Nanobody edits against a DUF2867 domain-containing protein from Actinomycetota

Target sequence: MEQLSYIDEHVIRIDAPPSRVWDGLRHYVDGFLRSAEHNALGFLLGARPRAGFAIGGVDPEMQLTLTGQHRFSRYELVFELAEARDGGTQLRAQTYADFPGLRGRIYRALVIGTRGHVVATNHILHSVKRQIVGKH

Starting nanobody, numbered sequentially along the chain: DVQLVESGGGVVQPGGSLRLSCVASGYTISTSSMGWYRQAPGKEREKVAHIFRSGVPDYADSAKGRFTISRDESKNTVYLQMNSLRPEDTAAYYCRAYIISLNSYYWGQGTLVTVSS

Predicted structure:
């Protein structure tokens, strides 16, 4: 069944080792999931879980997978942490999703086609970076 | 249903090379992240190399410059090319897969690598 299709990926470099980036990523995600439980857009879309995502898999310091679904889409957001050659970390966010039916295809055009997910994904990546690097 | 079978281990002199193979069945390796871990007697199992679902590799410090992880999707196989082997590389080497759709980790049975003169 059910392979979700690859949509795209976005990468940033964070000047910190994977262990610190992992801790920052986990901290950011835990806070995001708590605050997103009351998200009106997620409620209107019928998101499950209500926060929009749940932690679907954890490979400490290497990979964090968030999964979710709503009325128009099933999706996974996969964070990969690889050591960069200069001792920092490349934090890669990959989006996988499907958009079943005609409504799903229309929704895909409105969200993926307008690059809304790109803005959201990059916001997450840069928020994690600020959280880690801003802590001189 | 999901199986990982390692091969390619053996006894080799310091400075030698070995190529480990991990053949996966029950799933398609392009849908998982996979890696090689090793465990020497009396030590904790440690990551050696990892290849993400994206195809991006990642290496432990002990493997950088000497080991190369790769995959061949047509054979559903992940490889670890180990060059310039040292006695410290002696361990049981295990293939590991994380399959996102199953939210589960799978391990192979291991293949023994012995580096000694």
């Amino acid at each position: 069944m059910e392979q979700l299709s690859y949509i795209d990926e976005h990468v940033i470099r964070i000047d910190a080792p994977p262990s610190r980036v992992w801790d920052g990523l986990r901290h950011y995600v835990d806070g995001f999931l708590r605050s997103a439980e009351h998200n009106a857009l997620g409620f209107l879309l019928g998101a499950r879980p209500r926060a929009g995502f749940a932690i679907g898999g954890v490979d400490p310091e290497m990979q964090l997978t968030l999964t979710g679904q709503h009325r128009f889409s099933r999706y996974e957001l996969v964070f990969e942490l690889a050591e960069a050659r200069d001792g920092g970390t490349q934090l890669r966010a990959q989006t996988y999703a499907d958009f079943p039916g005609l409504r799903g295809r229309i929704y895909r055009a409105l969200v993926i086609g307008t690059r809304g997910h790109v803005v959201a994904t990059n916001h997450i990546l840069h928020s994690v970076k600020r959280q880690i690097v801003g802590k001189h | 249903d999901v199986q990982l079978v390692e091969s390619g281990g053996g006894v080799v002199q310091p400075g030698g090379s070995l190529r480990l193979s991990c053949v996966a069945s029950g799933y398609t390796i392009s849908t998982s992240s996979m890696g090689w871990y090793r465990q020497a007697p009396g030590k904790e199992r440690e990551k050696v190399a990892h290849i993400f679902r994206s195809g991006v590799p990642d290496y432990a410090d002990s493997a950088k410059g000497r080991f190369t992880i790769s995959r061949d999707e047509s054979k559903n196989t992940v490889y670890l090319q180990m060059n310039s082997l040292r006695p410290e590389d002696t361990a049981a080497y295990y293939c590991r897969a994380y399959i996102i759709s199953l939210n589960s980790y799978y391990w192979g049975q291991g293949t023994l690598v012995t580096v000694s003169s």

All structures and effects on binding described here came from computation, not from experiment.

The first mutant, I100→P in CDR3, was predicted to be neutral for binding. The binder's I100 had rested against target V78, whereas proline only grazed target G56, G57, Q63 and T65. Binder Y98 gained a hydrogen bond to the backbone of target V58, while binder R53 and N103 lost theirs to target Y96 and the G56 backbone. These shifts may have cancelled out, and the starting design remained the running best.

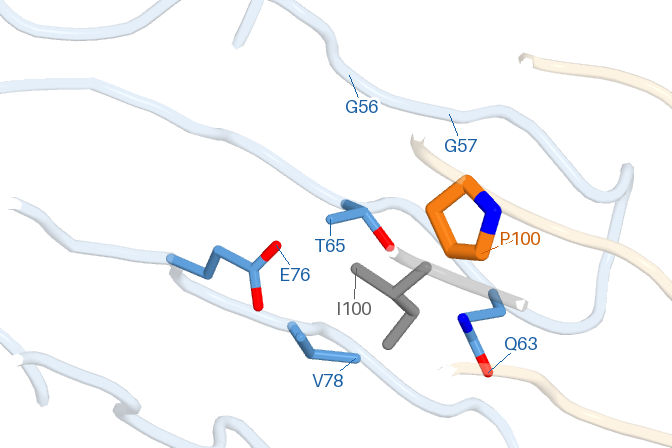
I100→P near target G56, G57, Q63, T65 and V78, with the old side chain in gray, the new one in orange and target residues in blue. Throughout, dashed lines are the polar contacts of just the one model drawn; only those that persist from model to model count as bonds in the text.

The V56→Y mutant, in CDR2, was predicted to bind the target more tightly than the running best. Valine had scarcely reached target A82 and R92, but tyrosine packed against both and hydrogen-bonded to target Q90. A long aromatic side chain with a polar tip probably suited this partly polar strand surface. Elsewhere, binder S54 gained a hydrogen bond to target Q94 and binder Y98 engaged target V58, while binder R53 lost its hold on target Y96 and binder N103 its bond to the target backbone. The edit was carried forward.

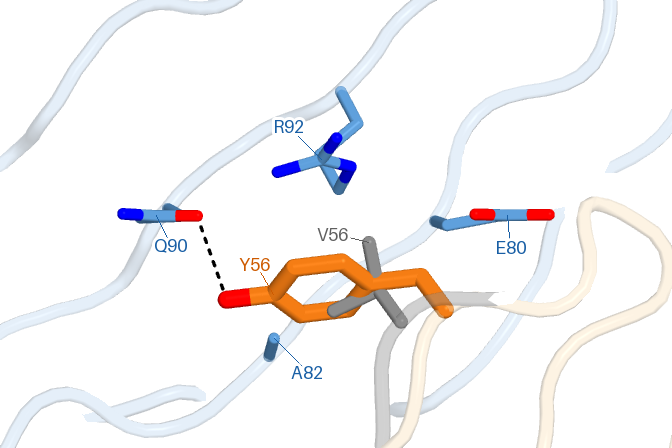
V56→Y beside target A82, Q90 and R92.

Relative to the running best, Y56→E/R96→V greatly weakened the predicted association, and no reliable bound structure emerged. The pair removed the binder tyrosine that lay on target A82 and R92, along with the salt bridge from binder R96, in CDR3, to target D59. Both edits also made the binder more negative against a face rich in acidic residues. Any of these could have mattered, and neither edit was kept.

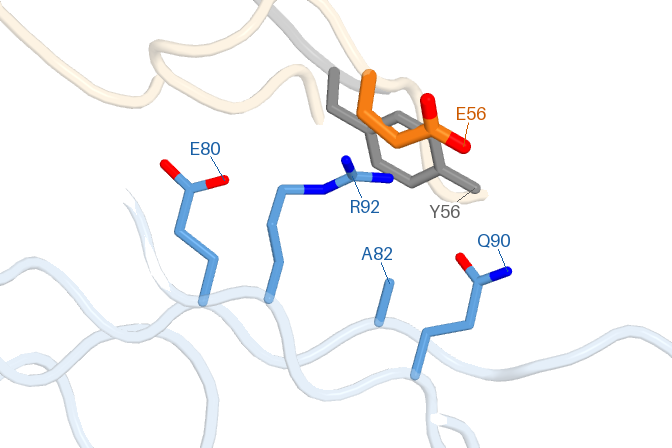
Y56→E near target E80, A82, Q90 and R92.

With S54→R/Y98→F in place, the binder was predicted to outbind the running best. In CDR2, S54 had hydrogen-bonded to target E80 and Q94, while the longer arginine lay against target Y6, Q94 and Y96. Its flat, charged end is well suited to aromatic neighbors. In CDR3, F98 gave up the tyrosine's bond to the backbone of target V58 but packed along target G57, V58 and D59. Binder Y56 moved off target A82 to pack against and hydrogen-bond with E9, binder R53 returned to target Y96, and binder F52 left target L81 and A82. Broader packing may have outweighed the lost bonds, though the credit could not be divided. Both edits entered the running best.

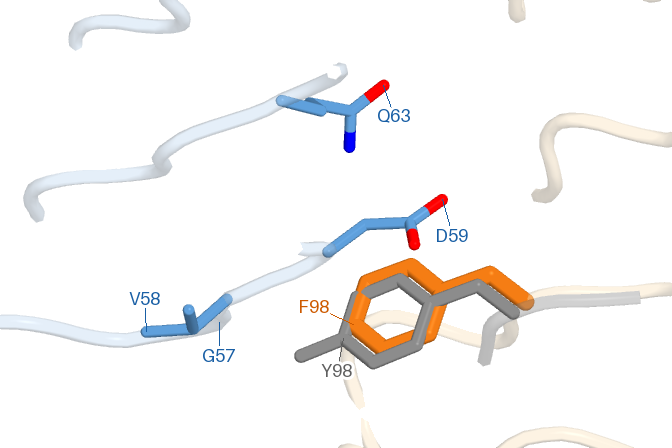
Y98→F beside target G57, V58, D59 and Q63.

Tried on this new background, I100→P was again neutral for predicted binding and was not kept. Isoleucine and proline both sat against target T65. Binder F52 and N103 picked up packing on target A82 and G57, respectively, while binder D58 lost its hydrogen bond to the backbone of target E83 and framework K64 lost its salt bridge to the same residue. The links to E83 therefore seemed dispensable, at least when packing was gained elsewhere.

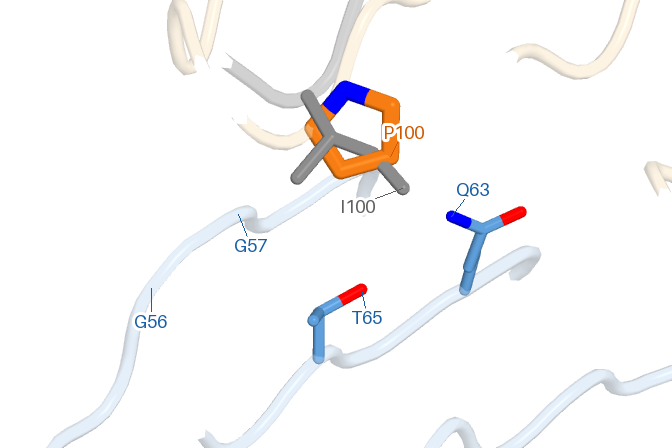
I100→P near target G56, G57, Q63 and T65.

The N103→S mutant, in CDR3, was expected to bind about as tightly as the running best. Both asparagine and serine made only glancing contact with target G56, G57 and V58. Exchanging small polar residues at such a loose contact probably changed little, and N103 stayed.

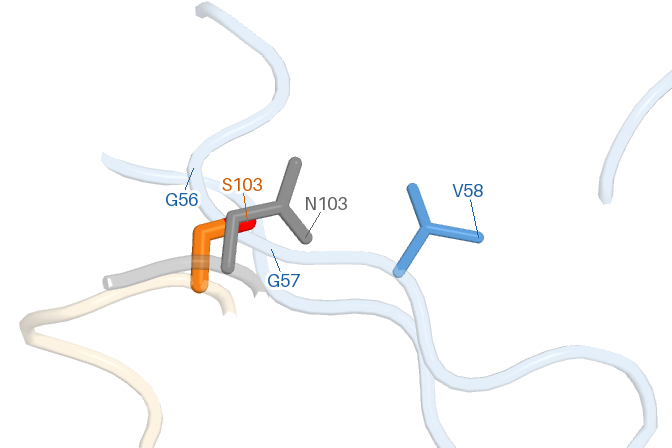
N103→S near target G56, G57 and V58.

Relative to the running best, R53→G/Y105→I left the predicted association essentially unchanged. In CDR2, R53 had formed a salt bridge with target E76 and packed on Y96, whereas glycine merely brushed target E80. In CDR3, Y105 had packed against and hydrogen-bonded to target D59, which isoleucine hardly reached. The contacts did not explain why these losses cost so little, although exposed polar interactions often gain little over contact with water. The pair was set aside.

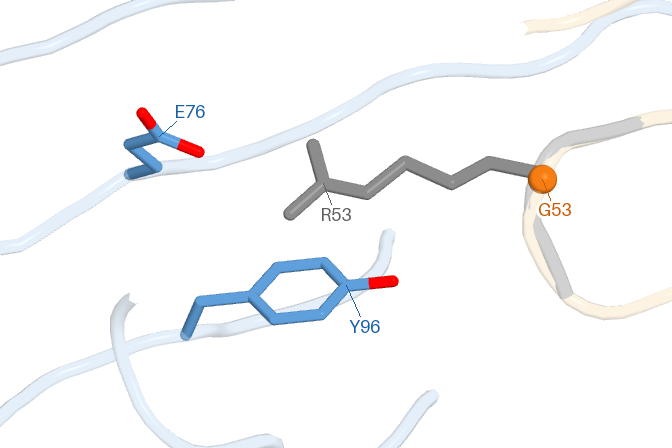
R53→G near target E76 and Y96.

With D58→H in place, the binder was predicted to underperform the running best. This CDR2 position still packed on target A82, but histidine did not reproduce the aspartate's hydrogen bond to the backbone of target E83. A carboxylate is a good acceptor for a backbone amide. However, the same bond had vanished without penalty in the second I100→P mutant, so the bulk of the ring or the lack of compensating contacts may also have mattered. D58 was retained.

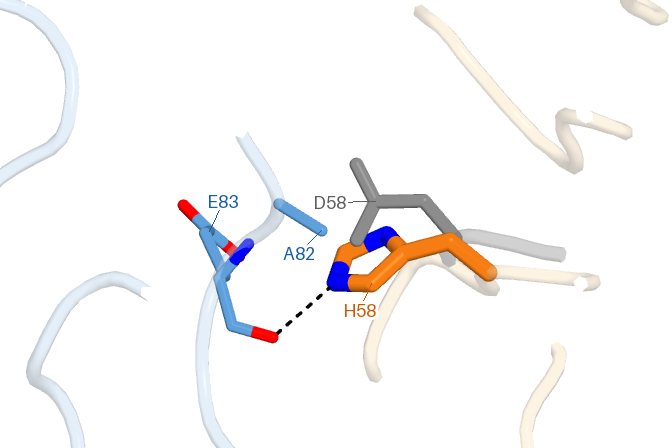
D58→H beside target A82 and E83.

The edit F52→M, in CDR2, was predicted to be strongly destabilizing for binding. Phenylalanine had packed against target M62 and E80, while methionine kept only E80. The links from binder D58 and K64 to target E83 were lost as well. Since methionine is also hydrophobic, the result suggested that the site needed the broad, rigid shape of the ring. The running best kept F52.

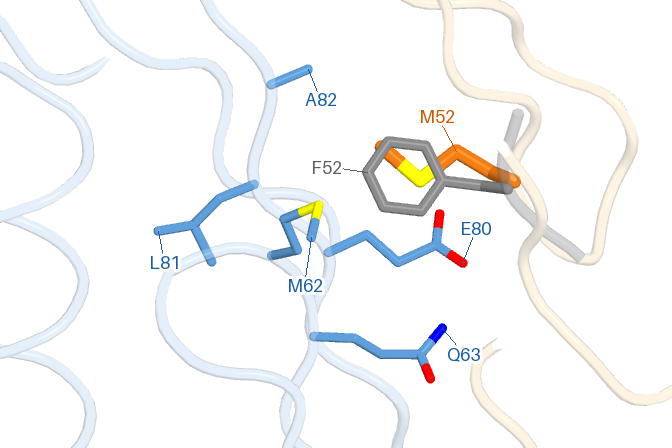
F52→M near target M62, E80, L81 and A82.

The F52→V/F98→W mutant was expected to bind far less tightly than the running best, and it could not be placed on the target with confidence. Valine was probably too short to span target M62 and E80, in keeping with the methionine result. Tryptophan may also have crowded the target strand from G57 to D59, where binder F98 had lain, but it was never tested alone. Both edits were dropped.

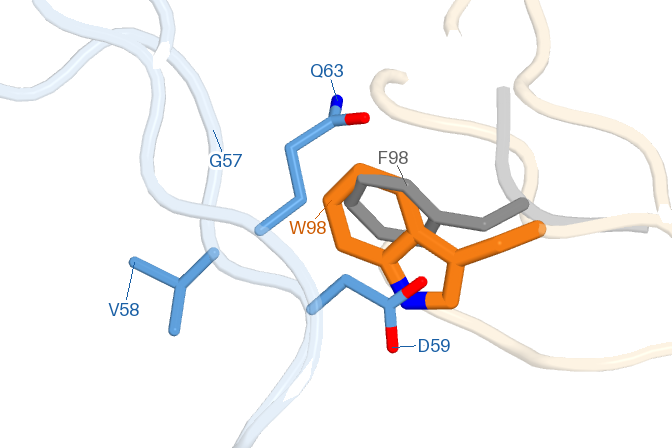
F98→W near target G57, V58, D59 and Q63.

Relative to the running best, R54→W sharply weakened the modelled association, leaving no dependable bound pose. The binder's arginine had lain against target Y6, Q94 and Y96. Aromatic neighbors evidently did not make this a site for any large ring. Tryptophan may have been too wide and stiff for a space that had accepted both small serine and flexible arginine, and it lacked their ability to make varied polar contacts. R54 stayed.

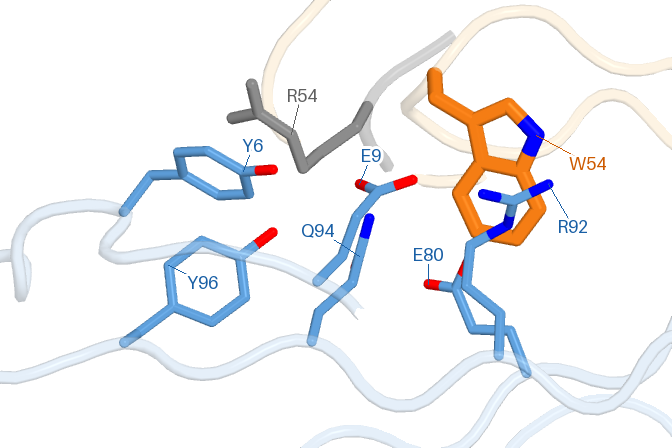
R54→W near target Y6, E9, E80, Q94 and Y96.

With R54→T/Y56→S in place, the binder was predicted to fall far short of the running best, again without a trustworthy complex. Shortening both side chains presumably gave up the contacts of R54 with target Y6, Q94 and Y96, and those of Y56 with target E9 and R92. The starting design had also carried small residues at both positions, so lost reach may not have been the whole explanation. The mutant was discarded.

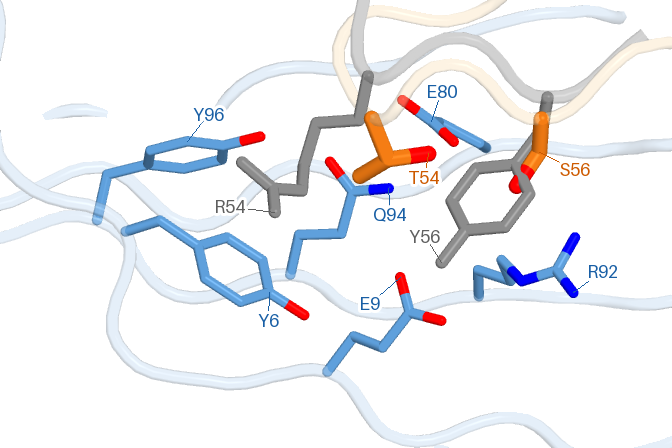
R54→T/Y56→S near target Y6, E9, R92, Q94 and Y96.

The pair H50→D/R54→P was computed to be strongly destabilizing for binding and yielded no credible pose. Binder H50, in CDR2, had packed on target M62, a poor partner for a charged aspartate. Proline removed the arginine's reach to target Y6, Q94 and Y96 and may have distorted the loop. The pair also shifted the binder's charge toward negative. These effects could not be separated, and the running best was unchanged.

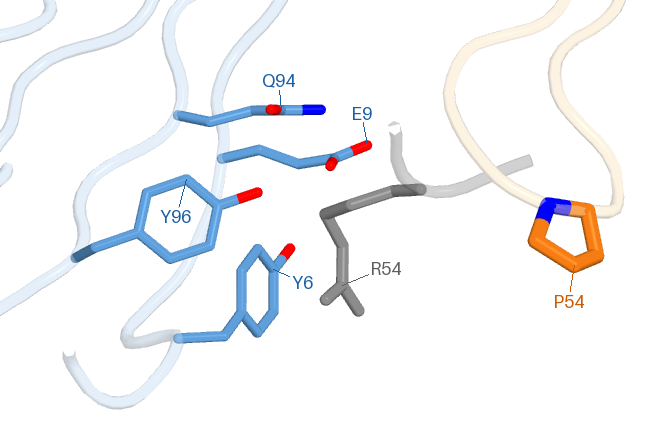
R54→P, laid onto the earlier design's pose, near target Y6, E9, Q94 and Y96.

The I100→S/Y105→K mutant was predicted to bind more tightly than the running best. Serine kept the contact with target T65, and lysine still packed on target D59, though without the tyrosine's hydrogen bond. Packing also spread, with binder F52 reaching target A82, binder F98 reaching target Q63 and binder N103 reaching target G57. A smaller residue at binder position 100 may have let CDR3 settle closer, and lysine's charge may have suited D59, although no salt bridge was seen. Neither edit was tested alone, and both were carried forward.

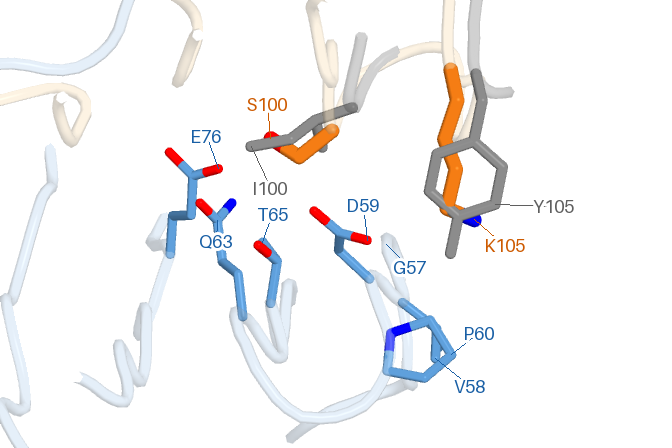
I100→S/Y105→K near target G57, D59, Q63 and T65.

Relative to the running best, Y56→F/N103→T greatly weakened the predicted association, and no convincing complex was found. Phenylalanine lacked the hydroxyl through which binder Y56 had bonded to target E9. Threonine put a branched side chain where binder N103 now packed on target G57 and hydrogen-bonded to the V58 backbone. Either edit could have been responsible, and both were left out.

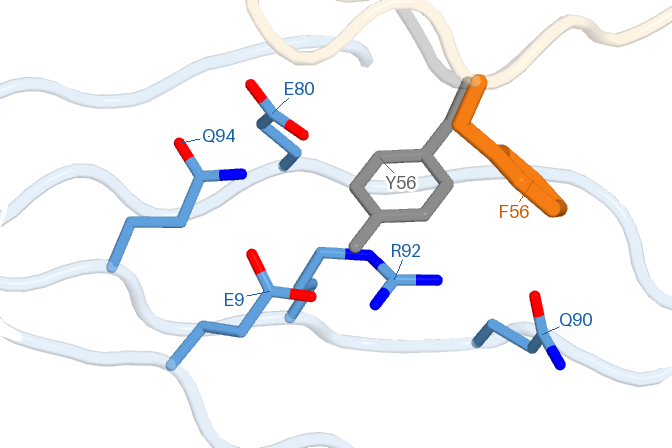
Y56→F, laid onto the earlier design's pose, near target E9, Q90, R92 and Q94.

With Y56→N/S100→T in place, the binder was predicted to match the running best. Asparagine only skimmed target E9, E80, R92 and Q94, losing the tyrosine's packing and hydrogen bond, and binder F52 slipped off target A82. Threonine stayed on target T65 and added a hydrogen bond to target Q63. That gain may have offset the losses, but in any case tyrosine was not indispensable at binder position 56. The pair was not adopted.

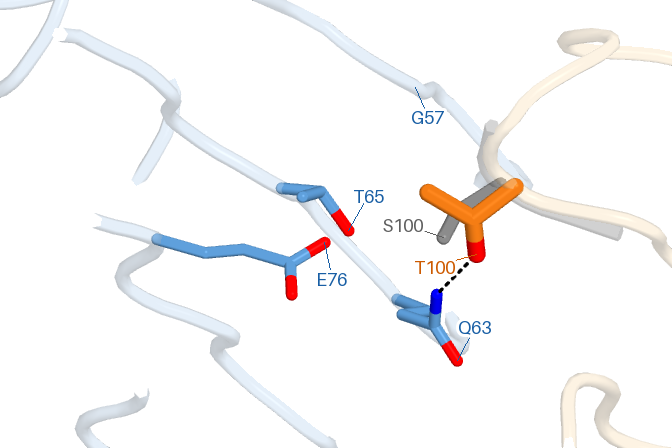
S100→T beside target Q63 and T65.

The edit R53→I was neutral for computed binding. It removed the salt bridge to target E76 and the packing on Y96, leaving only faint contact with target Q63, V78, E80 and Y96. Together with the earlier glycine mutant, this suggested that the binder's R53 contributed less than its contacts implied. The running best stayed as it was.

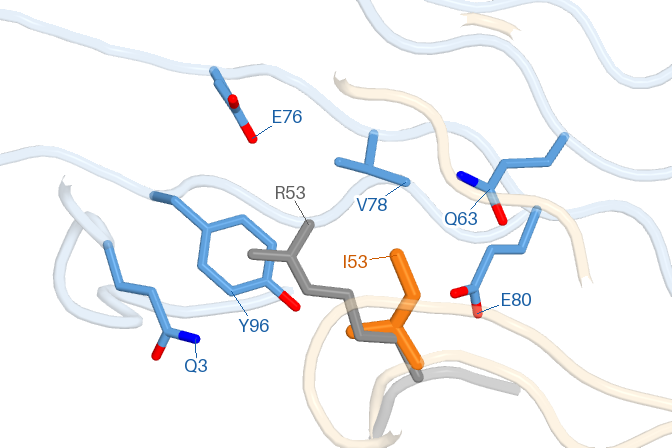
R53→I near target Q63, E76, V78, E80 and Y96.

The F52→Y/S100→G mutant was predicted to bind far less tightly than the running best, with no well-defined bound structure. Binder F52 had packed on target E80 and A82, where an added hydroxyl may have found no room. Glycine removed the side chain that touched target T65 and may have loosened CDR3. The earlier sensitivity of binder position 52 made it the likelier cause, though this mutant could not prove it. Neither edit was kept.

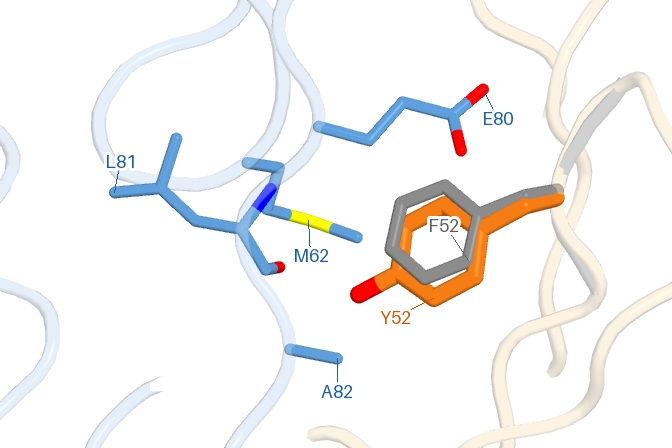
F52→Y, laid onto the earlier design's pose, near target M62, E80, L81 and A82.

The best design overall carried S54→R/V56→Y/Y98→F/I100→S/Y105→K. It was predicted to bind far better than the starting nanobody, with moderate confidence in the modelled interface.

Final sequence: DVQLVESGGGVVQPGGSLRLSCVASGYTISTSSMGWYRQAPGKEREKVAHIFRRGYPDYADSAKGRFTISRDESKNTVYLQMNSLRPEDTAAYYCRAFISSLNSKYWGQGTLVTVSS

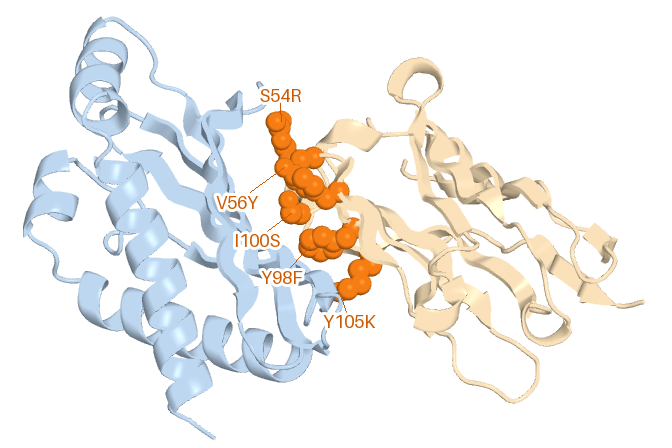
The final complex, with the target in pale blue, the binder in pale orange and side chains that differ from the start as orange spheres.

The predictions favored a binder that covered the target's strands with CDR2 and CDR3. In CDR2, they favored phenylalanine at 52 against target E80 and A82, flexible arginine at 54 against target Y6 and Y96, and tyrosine at 56 reaching target E9 and R92, although asparagine passed there alongside T100. Aspartate was preferred to histidine at binder position 58. Binder H50 on target M62 and binder R96 paired with target D59 persisted throughout, but neither was tested alone.

In CDR3, the favored design had phenylalanine at 98 along target G57 to D59, a small polar residue at 100 by target T65, and lysine at 105 beside target D59, all introduced in paired edits. Binder positions 53 and 100 tolerated varied side chains, and 103 accepted serine while its contact was loose. The predictions argued against replacing binder F52, putting tryptophan at 54, or shortening 54 and 56 together. Less directly, they argued against trading the binder's positive charge for negative charge opposite this acidic face.